# Shaping an antibody interface on a DUF4926 domain

The starting design is an antibody Fv that lays its CDR-H3 loop against the strands of a DUF4926 domain-containing protein from Rhodospirillales. All structures and effects on binding here are computed judgments from structure prediction, not measurements.

Target: MQVVYVYQGGRDQALEGEVLELFPGARTLAATPGMQGMTEVTLEFPGGPVPDAVDRLRAMPRIVDAAPGSLGEGA

Starting design: VH: QVKLVESGGGVVQPGRSLRLSCEASGFTFRYYFMHWVRQAPGKGLEWVAVINKDGTTTYYADSVKGRFTISRDNSKNTVFMQMDSLRAEDTAVYYCHRIDYLPRYRNDYWGQGTLVTVSS VL: DIQMTQSPSTLSASVGDRVTITCRASQFIDGYLAWYQQKPGKAPKLLIYKASNLKSGVPSRFSGSGSETHFTLTISSLQPDDVATYYCQEYDSQPLTFGQGTKVEIK

The predicted pose of the binder on its target:
Amino acid sequence: MQVVYVYQGGRDQALEGEVLELFPGARTLAATPGMQGMTEVTLEFPGGPVPDAVDRLRAMPRIVDAAPGSLGEGA
Amino acid sequence: QVKLVESGGGVVQPGRSLRLSCEASGFTFRYYFMHWVRQAPGKGLEWVAVINKDGTTTYYADSVKGRFTISRDNSKNTVFMQMDSLRAEDTAVYYCHRIDYLPRYRNDYWGQGTLVTVSS
Amino acid sequence: DIQMTQSPSTLSASVGDRVTITCRASQFIDGYLAWYQQKPGKAPKLLIYKASNLKSGVPSRFSGSGSETHFTLTISSLQPDDVATYYCQEYDSQPLTFGQGTKVEIK
Repeated sequence: MQVVYVYQGGRDQALEGEVLELFPGARTLAATPGMQGMTEVTLEFPGGPVPDAVDRLRAMPRIVDAAPGSLGEGA
Repeated sequence: QVKLVESGGGVVQPGRSLRLSCEASGFTFRYYFMHWVRQAPGKGLEWVAVINKDGTTTYYADSVKGRFTISRDNSKNTVFMQMDSLRAEDTAVYYCHRIDYLPRYRNDYWGQGTLVTVSS
Repeated sequence: DIQMTQSPSTLSASVGDRVTITCRASQFIDGYLAWYQQKPGKAPKLLIYKASNLKSGVPSRFSGSGSETHFTLTISSLQPDDVATYYCQEYDSQPLTFGQGTKVEIK
């Protein structure tokens, strides 16, 4: 299962670490520049589905948005 | 169902102030950035402002910077725009706008708009 | 700031015609471009996001293409329901900017 989230600004590994602490077993697959000076992060859950992951990410003050991932946009 | 309802528009003289409100329902309001977009009569759309989830970060179009202030009250599910030093060119329908920032599930929600007329 | 220039400003075509609207950005945008449809007295409606992705529920006769600074919206076969004003919008950087609009009419 993959989830994508975005946050404002250039890459912030401390924030990404906070995300990983909230989701045991998750890992960051990619972090790339996005629109409007944001960083877009792909998060993977190798252990299978995590209910409410998107909503829990959206609840974090610094996370602008989150959505279920697929094989990537355009794939 | 996501719903956005703007209010507070009216007729005012140049140099006066007006405060717009947009009440939101059908989603967890505090999780989303909120925008204002305006449209002058017979003209195109102009993006005006954005506010982040907790109201600590805002961004404005140059045409309104220093005169307009976007704010929010998450306990009331409401975004506001304080419009000071109004000019004739601020005459427009003002839309409250929620847009999702990720392409896979891009959703786009608009209110019905509220008309602001600035004239002598 | 990025300026978005649409052409034409007004377009008249017959039902069934192929219609093309263009949008040019004053600087490179990384494909973060949207197309909106607006009918009189209504709020805008999103048709296309990220230049070429059709929003769910939008008729398949609508398509978007382009990259960098040149983008197009195409209606493959114009229908009466497509009479509206169309706007492009860049959302690559703040401030977000719209094109000036293209009014589409039936002859």

Numbering runs sequentially along each chain. Binder residues are marked heavy-chain or light-chain, and unmarked residues belong to the target.

In CDR-H3, heavy-chain Y101 and L102 cover a largely nonpolar patch that includes V4, V6, M38 and V64. CDR-H1 and CDR-H2 meet the helix around R58, while the light chain gathers around M35 and Q36. Each variant is compared with the baseline, the best design up to that point.

## Around the R58 helix, M35 and Q36

What do heavy-chain Y31F + light-chain D92Y do?

Result: Predicted binding is essentially unchanged. Without its hydroxyl, the ring at heavy-chain 31 still rests against R58 and A59. Light-chain 92 keeps its hydrogen bond to Q36, which joins backbone to backbone and so need not depend on the aspartate.

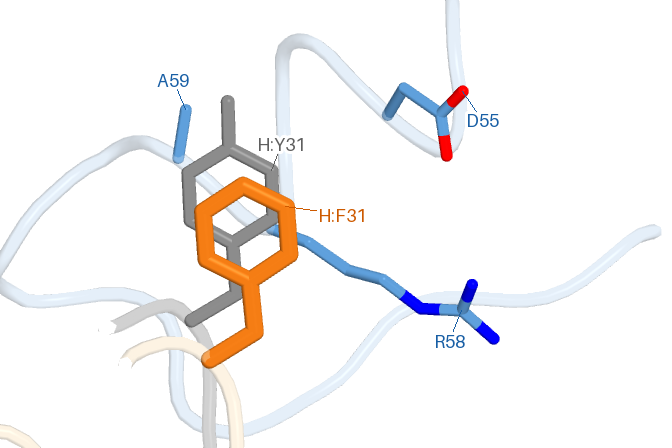
Heavy-chain Y31F beside D55, R58 and A59, with the old side chain gray, the new one orange and target residues blue. The close-ups each come from a single predicted structure, whose polar contacts are dashed; the text counts only contacts that most of the models share.

What about heavy-chain Y101V + P103K?

Result: This variant is far less likely to bind, by the model, and has no reliable placement. Heavy-chain Y101 spans M35, Q36, M38 and V64, and its backbone hydrogen-bonds to D65, whereas heavy-chain P103 has no lasting contact. Valine probably cannot fill the ring's space, though the lysine may share the blame.

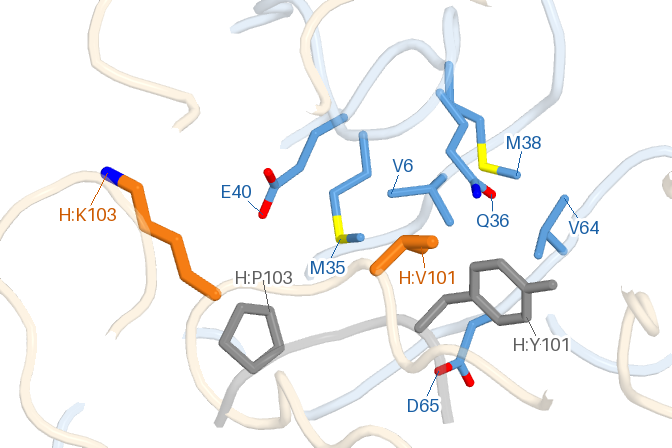
Heavy-chain Y101V + P103K with nearby M35, Q36, M38, E40, V64 and D65.

How does light-chain D92P fare?

Result: The swap is computed to be strongly unfavorable, leaving the pose uncertain. Proline has no amide hydrogen and restricts backbone shape, so it plausibly disrupts the main-chain pairing of this CDR-L3 position with Q36.

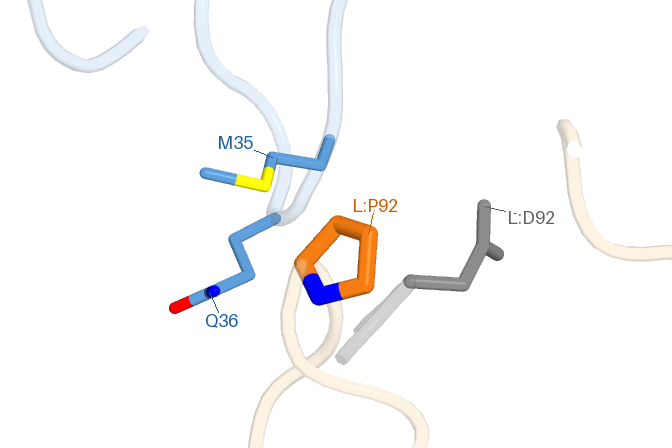
Light-chain D92P near M35 and Q36, with the variant laid onto the earlier design's pose.

What happens with heavy-chain Y31V + light-chain Y32I?

Result: A much weaker binder is expected, with no dependable pose. The heavy-chain ring lies against R58 and A59, and the light-chain ring against G34 and M35. Short, branched side chains may replace these flat surfaces poorly, but the two effects cannot be separated.

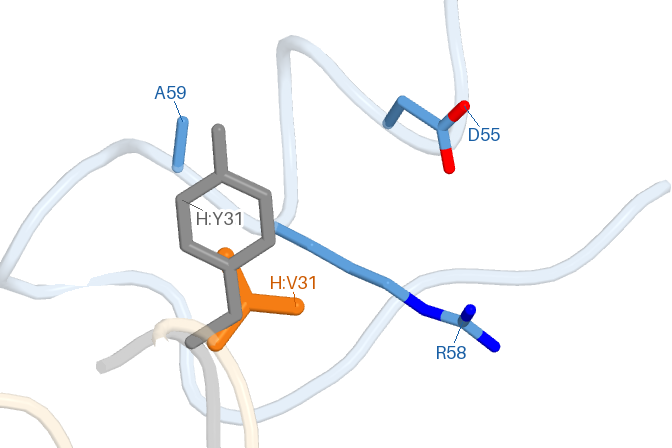
Heavy-chain Y31V next to D55, R58 and A59.

And heavy-chain K53I + light-chain Y91F?

Result: By the model, binding becomes far less likely and the complex is poorly defined. Heavy-chain K53 in CDR-H2 donates hydrogen bonds to the backbone of R58, M60 and I63, which isoleucine cannot do. Phenylalanine keeps a ring that could still meet M35, so the lysine is the likelier loss.

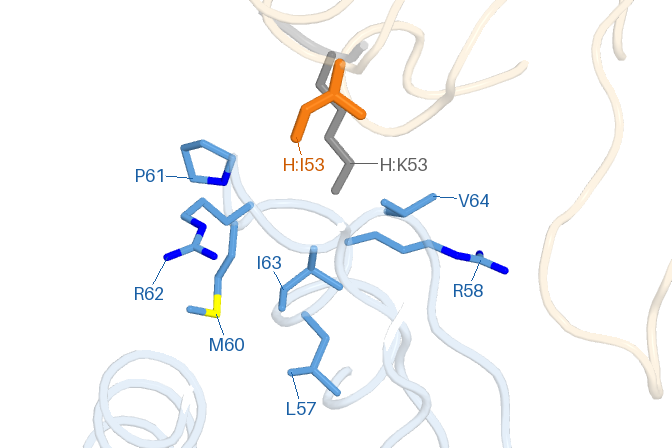
Heavy-chain K53I among R58, M60, P61, I63 and V64, with the variant laid onto the earlier design's pose.

## The strand carrying V64 and D65

What is the effect of heavy-chain D100Y?

Result: It is computed to be unfavorable, and the model cannot place the antibody with confidence. The aspartate sits near D65, where two negative charges should repel. Tyrosine removes that charge, but may be too bulky for this spot in CDR-H3.

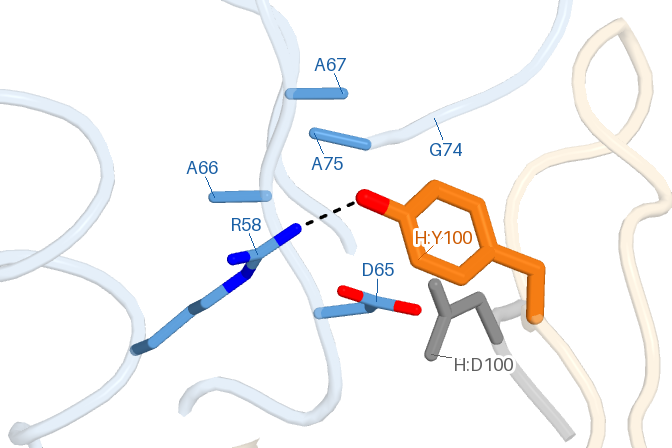
Heavy-chain D100Y with R58, D65, A66, A67, G74 and A75.

What does heavy-chain F33L change?

Result: The variant is expected to be a stronger binder and becomes the baseline. Leucine in CDR-H1 keeps the nonpolar contact with V64, and heavy-chain K53 now also leans against I63. The smaller, more flexible side chain may let this area settle more closely.

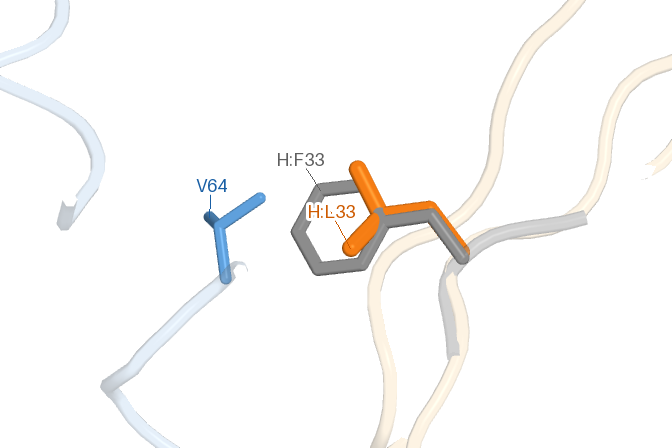
Heavy-chain F33L against V64.

How do heavy-chain Y101K + L102D fare?

Result: The pair is computed to be highly unfavorable, and no trustworthy pose emerges. In the baseline, the tyrosine covers M35, M38 and V64, the leucine lies across V4 to V6 and D65 to A67, and both backbones hydrogen-bond to D65. Burying charges on this mostly nonpolar surface is probably costly, especially an aspartate beside D65.

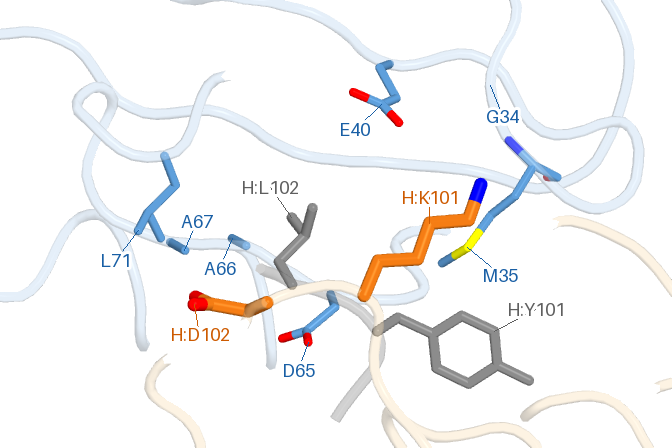
Heavy-chain Y101K + L102D near M35, E40, D65, A66 and A67, with the variant laid onto the earlier design's pose.

## The light-chain contacts and CDR-H1

What about light-chain D92E?

Result: The model finds it about as likely to bind as the baseline, so it is not kept. Glutamate retains both the negative charge and the backbone pairing with Q36, and its extra length appears not to matter.

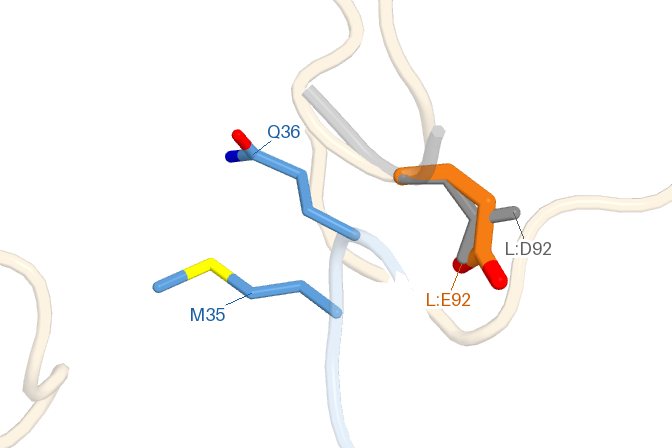
Light-chain D92E beside M35 and Q36.

What follows from light-chain Y91E?

Result: The computed effect is neutral, and the baseline stays. The ring's contact with M35 goes, but the backbone hydrogen bond to Q36 survives. Heavy-chain L102 gains contact with E40, while heavy-chain K53 stops resting on I63 and V64. This ring seems dispensable, which adds to the suspicion that heavy-chain K53I drove the earlier loss with light-chain Y91F.

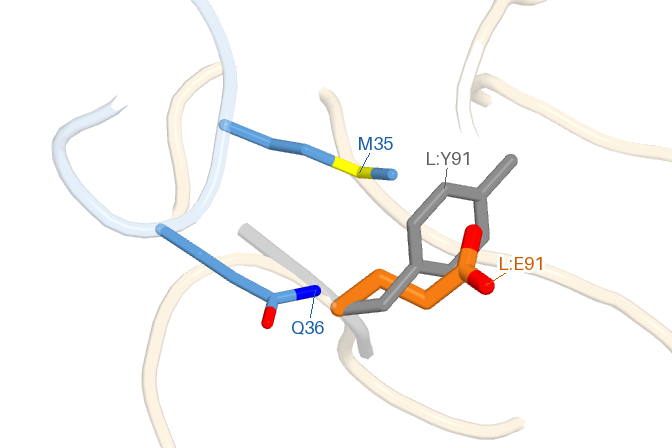
Light-chain Y91E beside M35 and Q36.

What do heavy-chain Y31R + light-chain Y32G do?

Result: This variant is expected to be a weaker binder. Arginine still lies along R58 and A59, though it brings a positive charge next to another. Glycine gives up the ring over G34 and M35 and only grazes the latter. Heavy-chain Y101 trades V64 for V6 and hydrogen bonds to E40 and the M35 backbone. Either swap could be responsible for the decline.

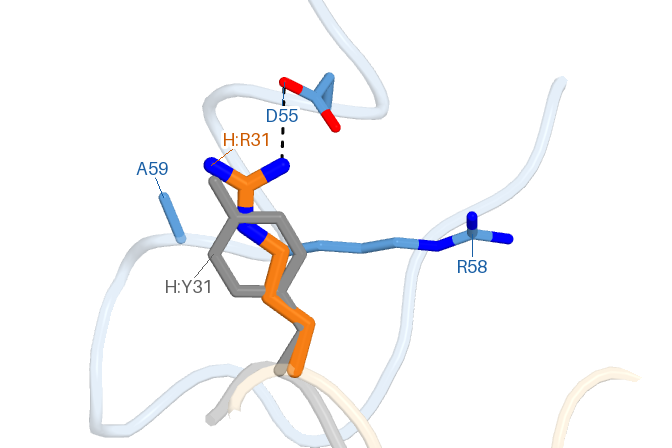
Heavy-chain Y31R next to D55, R58 and A59.

## CDR-H3 near E40 and the target's tail

What happens with heavy-chain P103S + Y105S?

Result: The variant is more likely to bind, by the model, and both swaps enter the baseline. Where proline made no regular contact, heavy-chain S103 hydrogen-bonds to E40 through both backbone and side chain. Heavy-chain 105 gives up the contacts with M35 and Q36 that it had in the preceding baseline and just brushes G72, and heavy-chain L102 loses its backbone bond to D65. The new grip on E40 is an attractive explanation, although neither serine is tested alone.

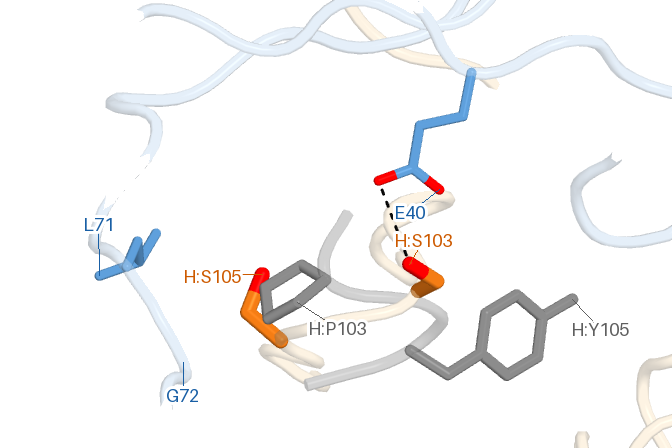
Heavy-chain P103S + Y105S near E40, L71 and G72, with the old binder laid onto the new pose.

And heavy-chain K53I + S105L?

Result: A far weaker binder is expected, with its position unresolved. The serine hardly meets the target, whereas the lysine bonds to the backbone of R58, M60 and I63. With a different partner swap, losing the lysine again accompanies a steep drop, suggesting that its amino group matters at this helix end.

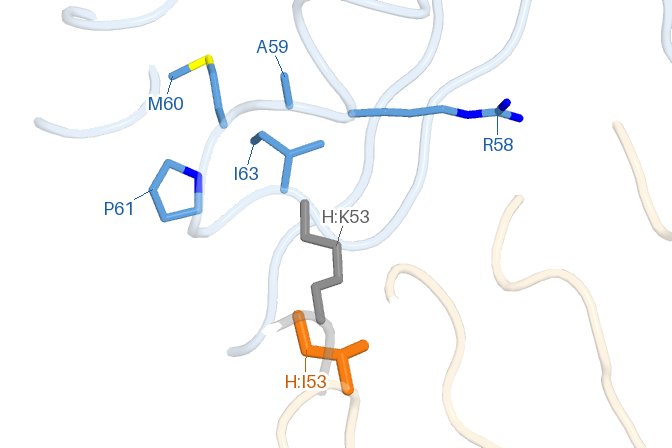
Heavy-chain K53I with R58, A59, M60, P61 and I63.

How do heavy-chain D100S + R106Y fare?

Result: Together they are computed to be favorable and are carried forward. Serine removes the negative charge beside D65 without the bulk of the tyrosine tried there, and only skims M35 and D65. At heavy-chain 106, an arginine with no consistent contact becomes a tyrosine that grazes G74. Heavy-chain L102 also regains Y5. Relief of repulsion is plausible, but the credit belongs to the pair.

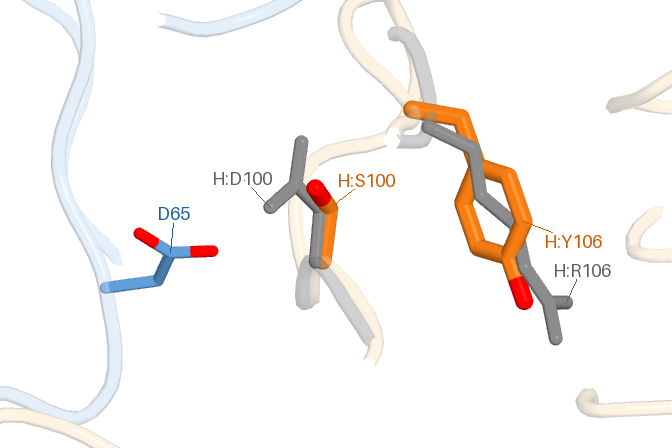
Heavy-chain D100S + R106Y, shown with D65.

What comes of heavy-chain Y106I + light-chain L54F?

Result: The model makes this variant much less likely to bind. Isoleucine brushes G72 and E73 instead of G74, and light-chain 54 in CDR-L2 stays off the target either way. Heavy-chain K53 loses P61 and light-chain L96 loses Q36, but new contacts form with D55, D65 and M35. These shifts do not explain so large a drop.

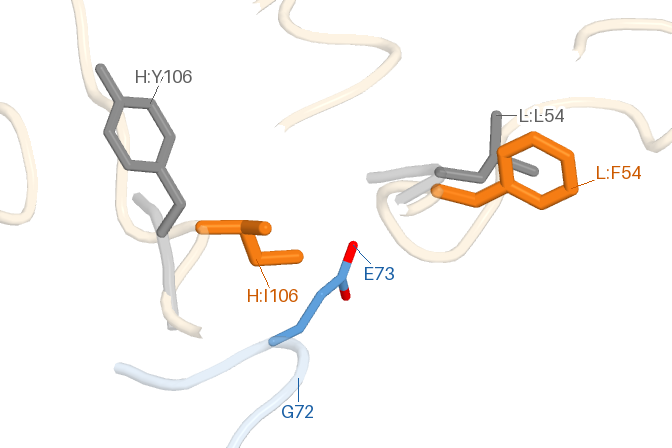
Heavy-chain Y106I + light-chain L54F, shown with G72 and E73.

## CDR-L3 and the middle of CDR-H3

What does light-chain D92K do?

Result: The swap is computed to be unfavorable. The backbone bond to Q36 holds, yet light-chain L96 loses its contact with that residue. Since glutamate is tolerated here, as is tyrosine in a paired variant, the positive charge may be what unsettles the loop.

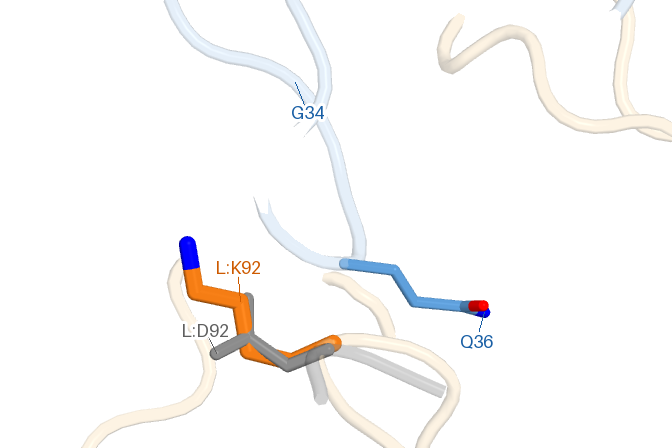
Light-chain D92K near G34 and Q36.

What about heavy-chain L102P?

Result: This is expected to be a much weaker binder. Proline still meets V4 and D65 to A67 but no longer reaches Y5 or V6. New hydrogen bonds from heavy-chain R98 to the A75 backbone and heavy-chain R104 to T42 do not compensate. Leucine's reach across the strands probably matters, and proline may also distort the loop.

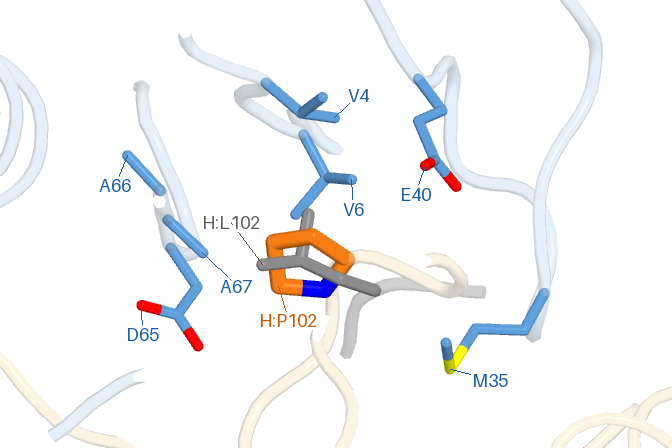
Heavy-chain L102P among V4, V6, D65, A66 and A67.

What is the effect of heavy-chain Y101V + R104T?

Result: Binding is far less likely, by the model. Valine keeps M35 and the backbone bond to D65 but loses Q36, M38 and V64. Heavy-chain 104 makes only glancing contacts as either residue, and a new hydrogen bond from heavy-chain S100 to D65 does not rescue the variant. The missing ring is the likely cause, in line with the other variants that remove it.

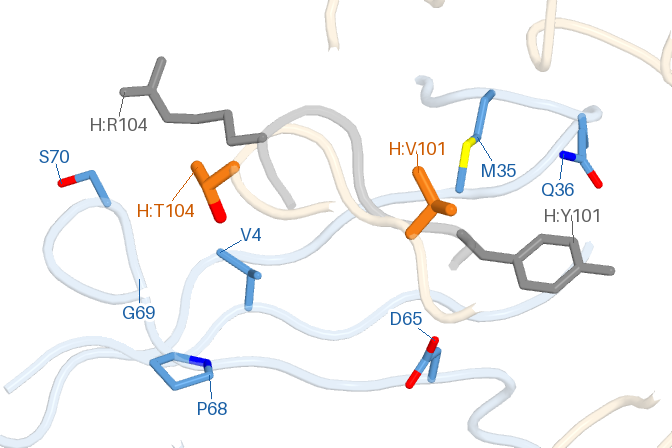
Heavy-chain Y101V + R104T with V4, M35, Q36, D65, P68 and G69.

## The whole interface

The best design overall carries heavy-chain F33L + D100S + P103S + Y105S + R106Y and an unchanged light chain. It is expected to be a much stronger binder than the start, and its interface is predicted with confidence.

Final design: VH: QVKLVESGGGVVQPGRSLRLSCEASGFTFRYYLMHWVRQAPGKGLEWVAVINKDGTTTYYADSVKGRFTISRDNSKNTVFMQMDSLRAEDTAVYYCHRISYLSRSYNDYWGQGTLVTVSS VL: DIQMTQSPSTLSASVGDRVTITCRASQFIDGYLAWYQQKPGKAPKLLIYKASNLKSGVPSRFSGSGSETHFTLTISSLQPDDVATYYCQEYDSQPLTFGQGTKVEIK

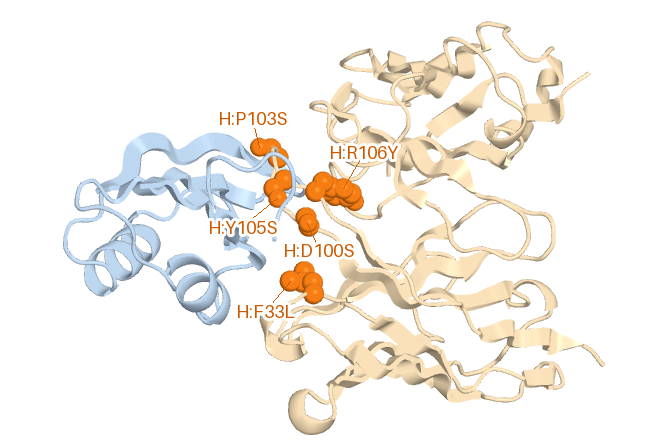
The whole final complex, with the target pale blue, the binder pale orange and side chains that differ from the start as orange spheres.

What does this target want from a binder?

The predictions favor a hydrophobic center: a large aromatic at heavy-chain 101 over M35, M38 and V64, and leucine at heavy-chain 102 across the strands. Leucine is also preferred to phenylalanine at heavy-chain 33, against V64.

Around that center they favor hydrogen-bond donors, with heavy-chain K53 reaching the backbone of R58, M60 and I63, and heavy-chain S103 holding E40. Small, neutral serines at heavy-chain 100 and 105 and tyrosine at heavy-chain 106 belong to the favored pairs, though their separate contributions are unknown. Rings at heavy-chain 31 and light-chain 32 appear worth keeping, again on paired evidence. Light-chain 91 and 92 hold Q36 through their backbones and allow some freedom of side chain.

The predictions argue against shrinking or charging heavy-chain 101 and 102, replacing heavy-chain K53 with isoleucine, and crowding heavy-chain 100 with tyrosine. They also disfavor proline at heavy-chain 102, and proline or lysine at light-chain 92.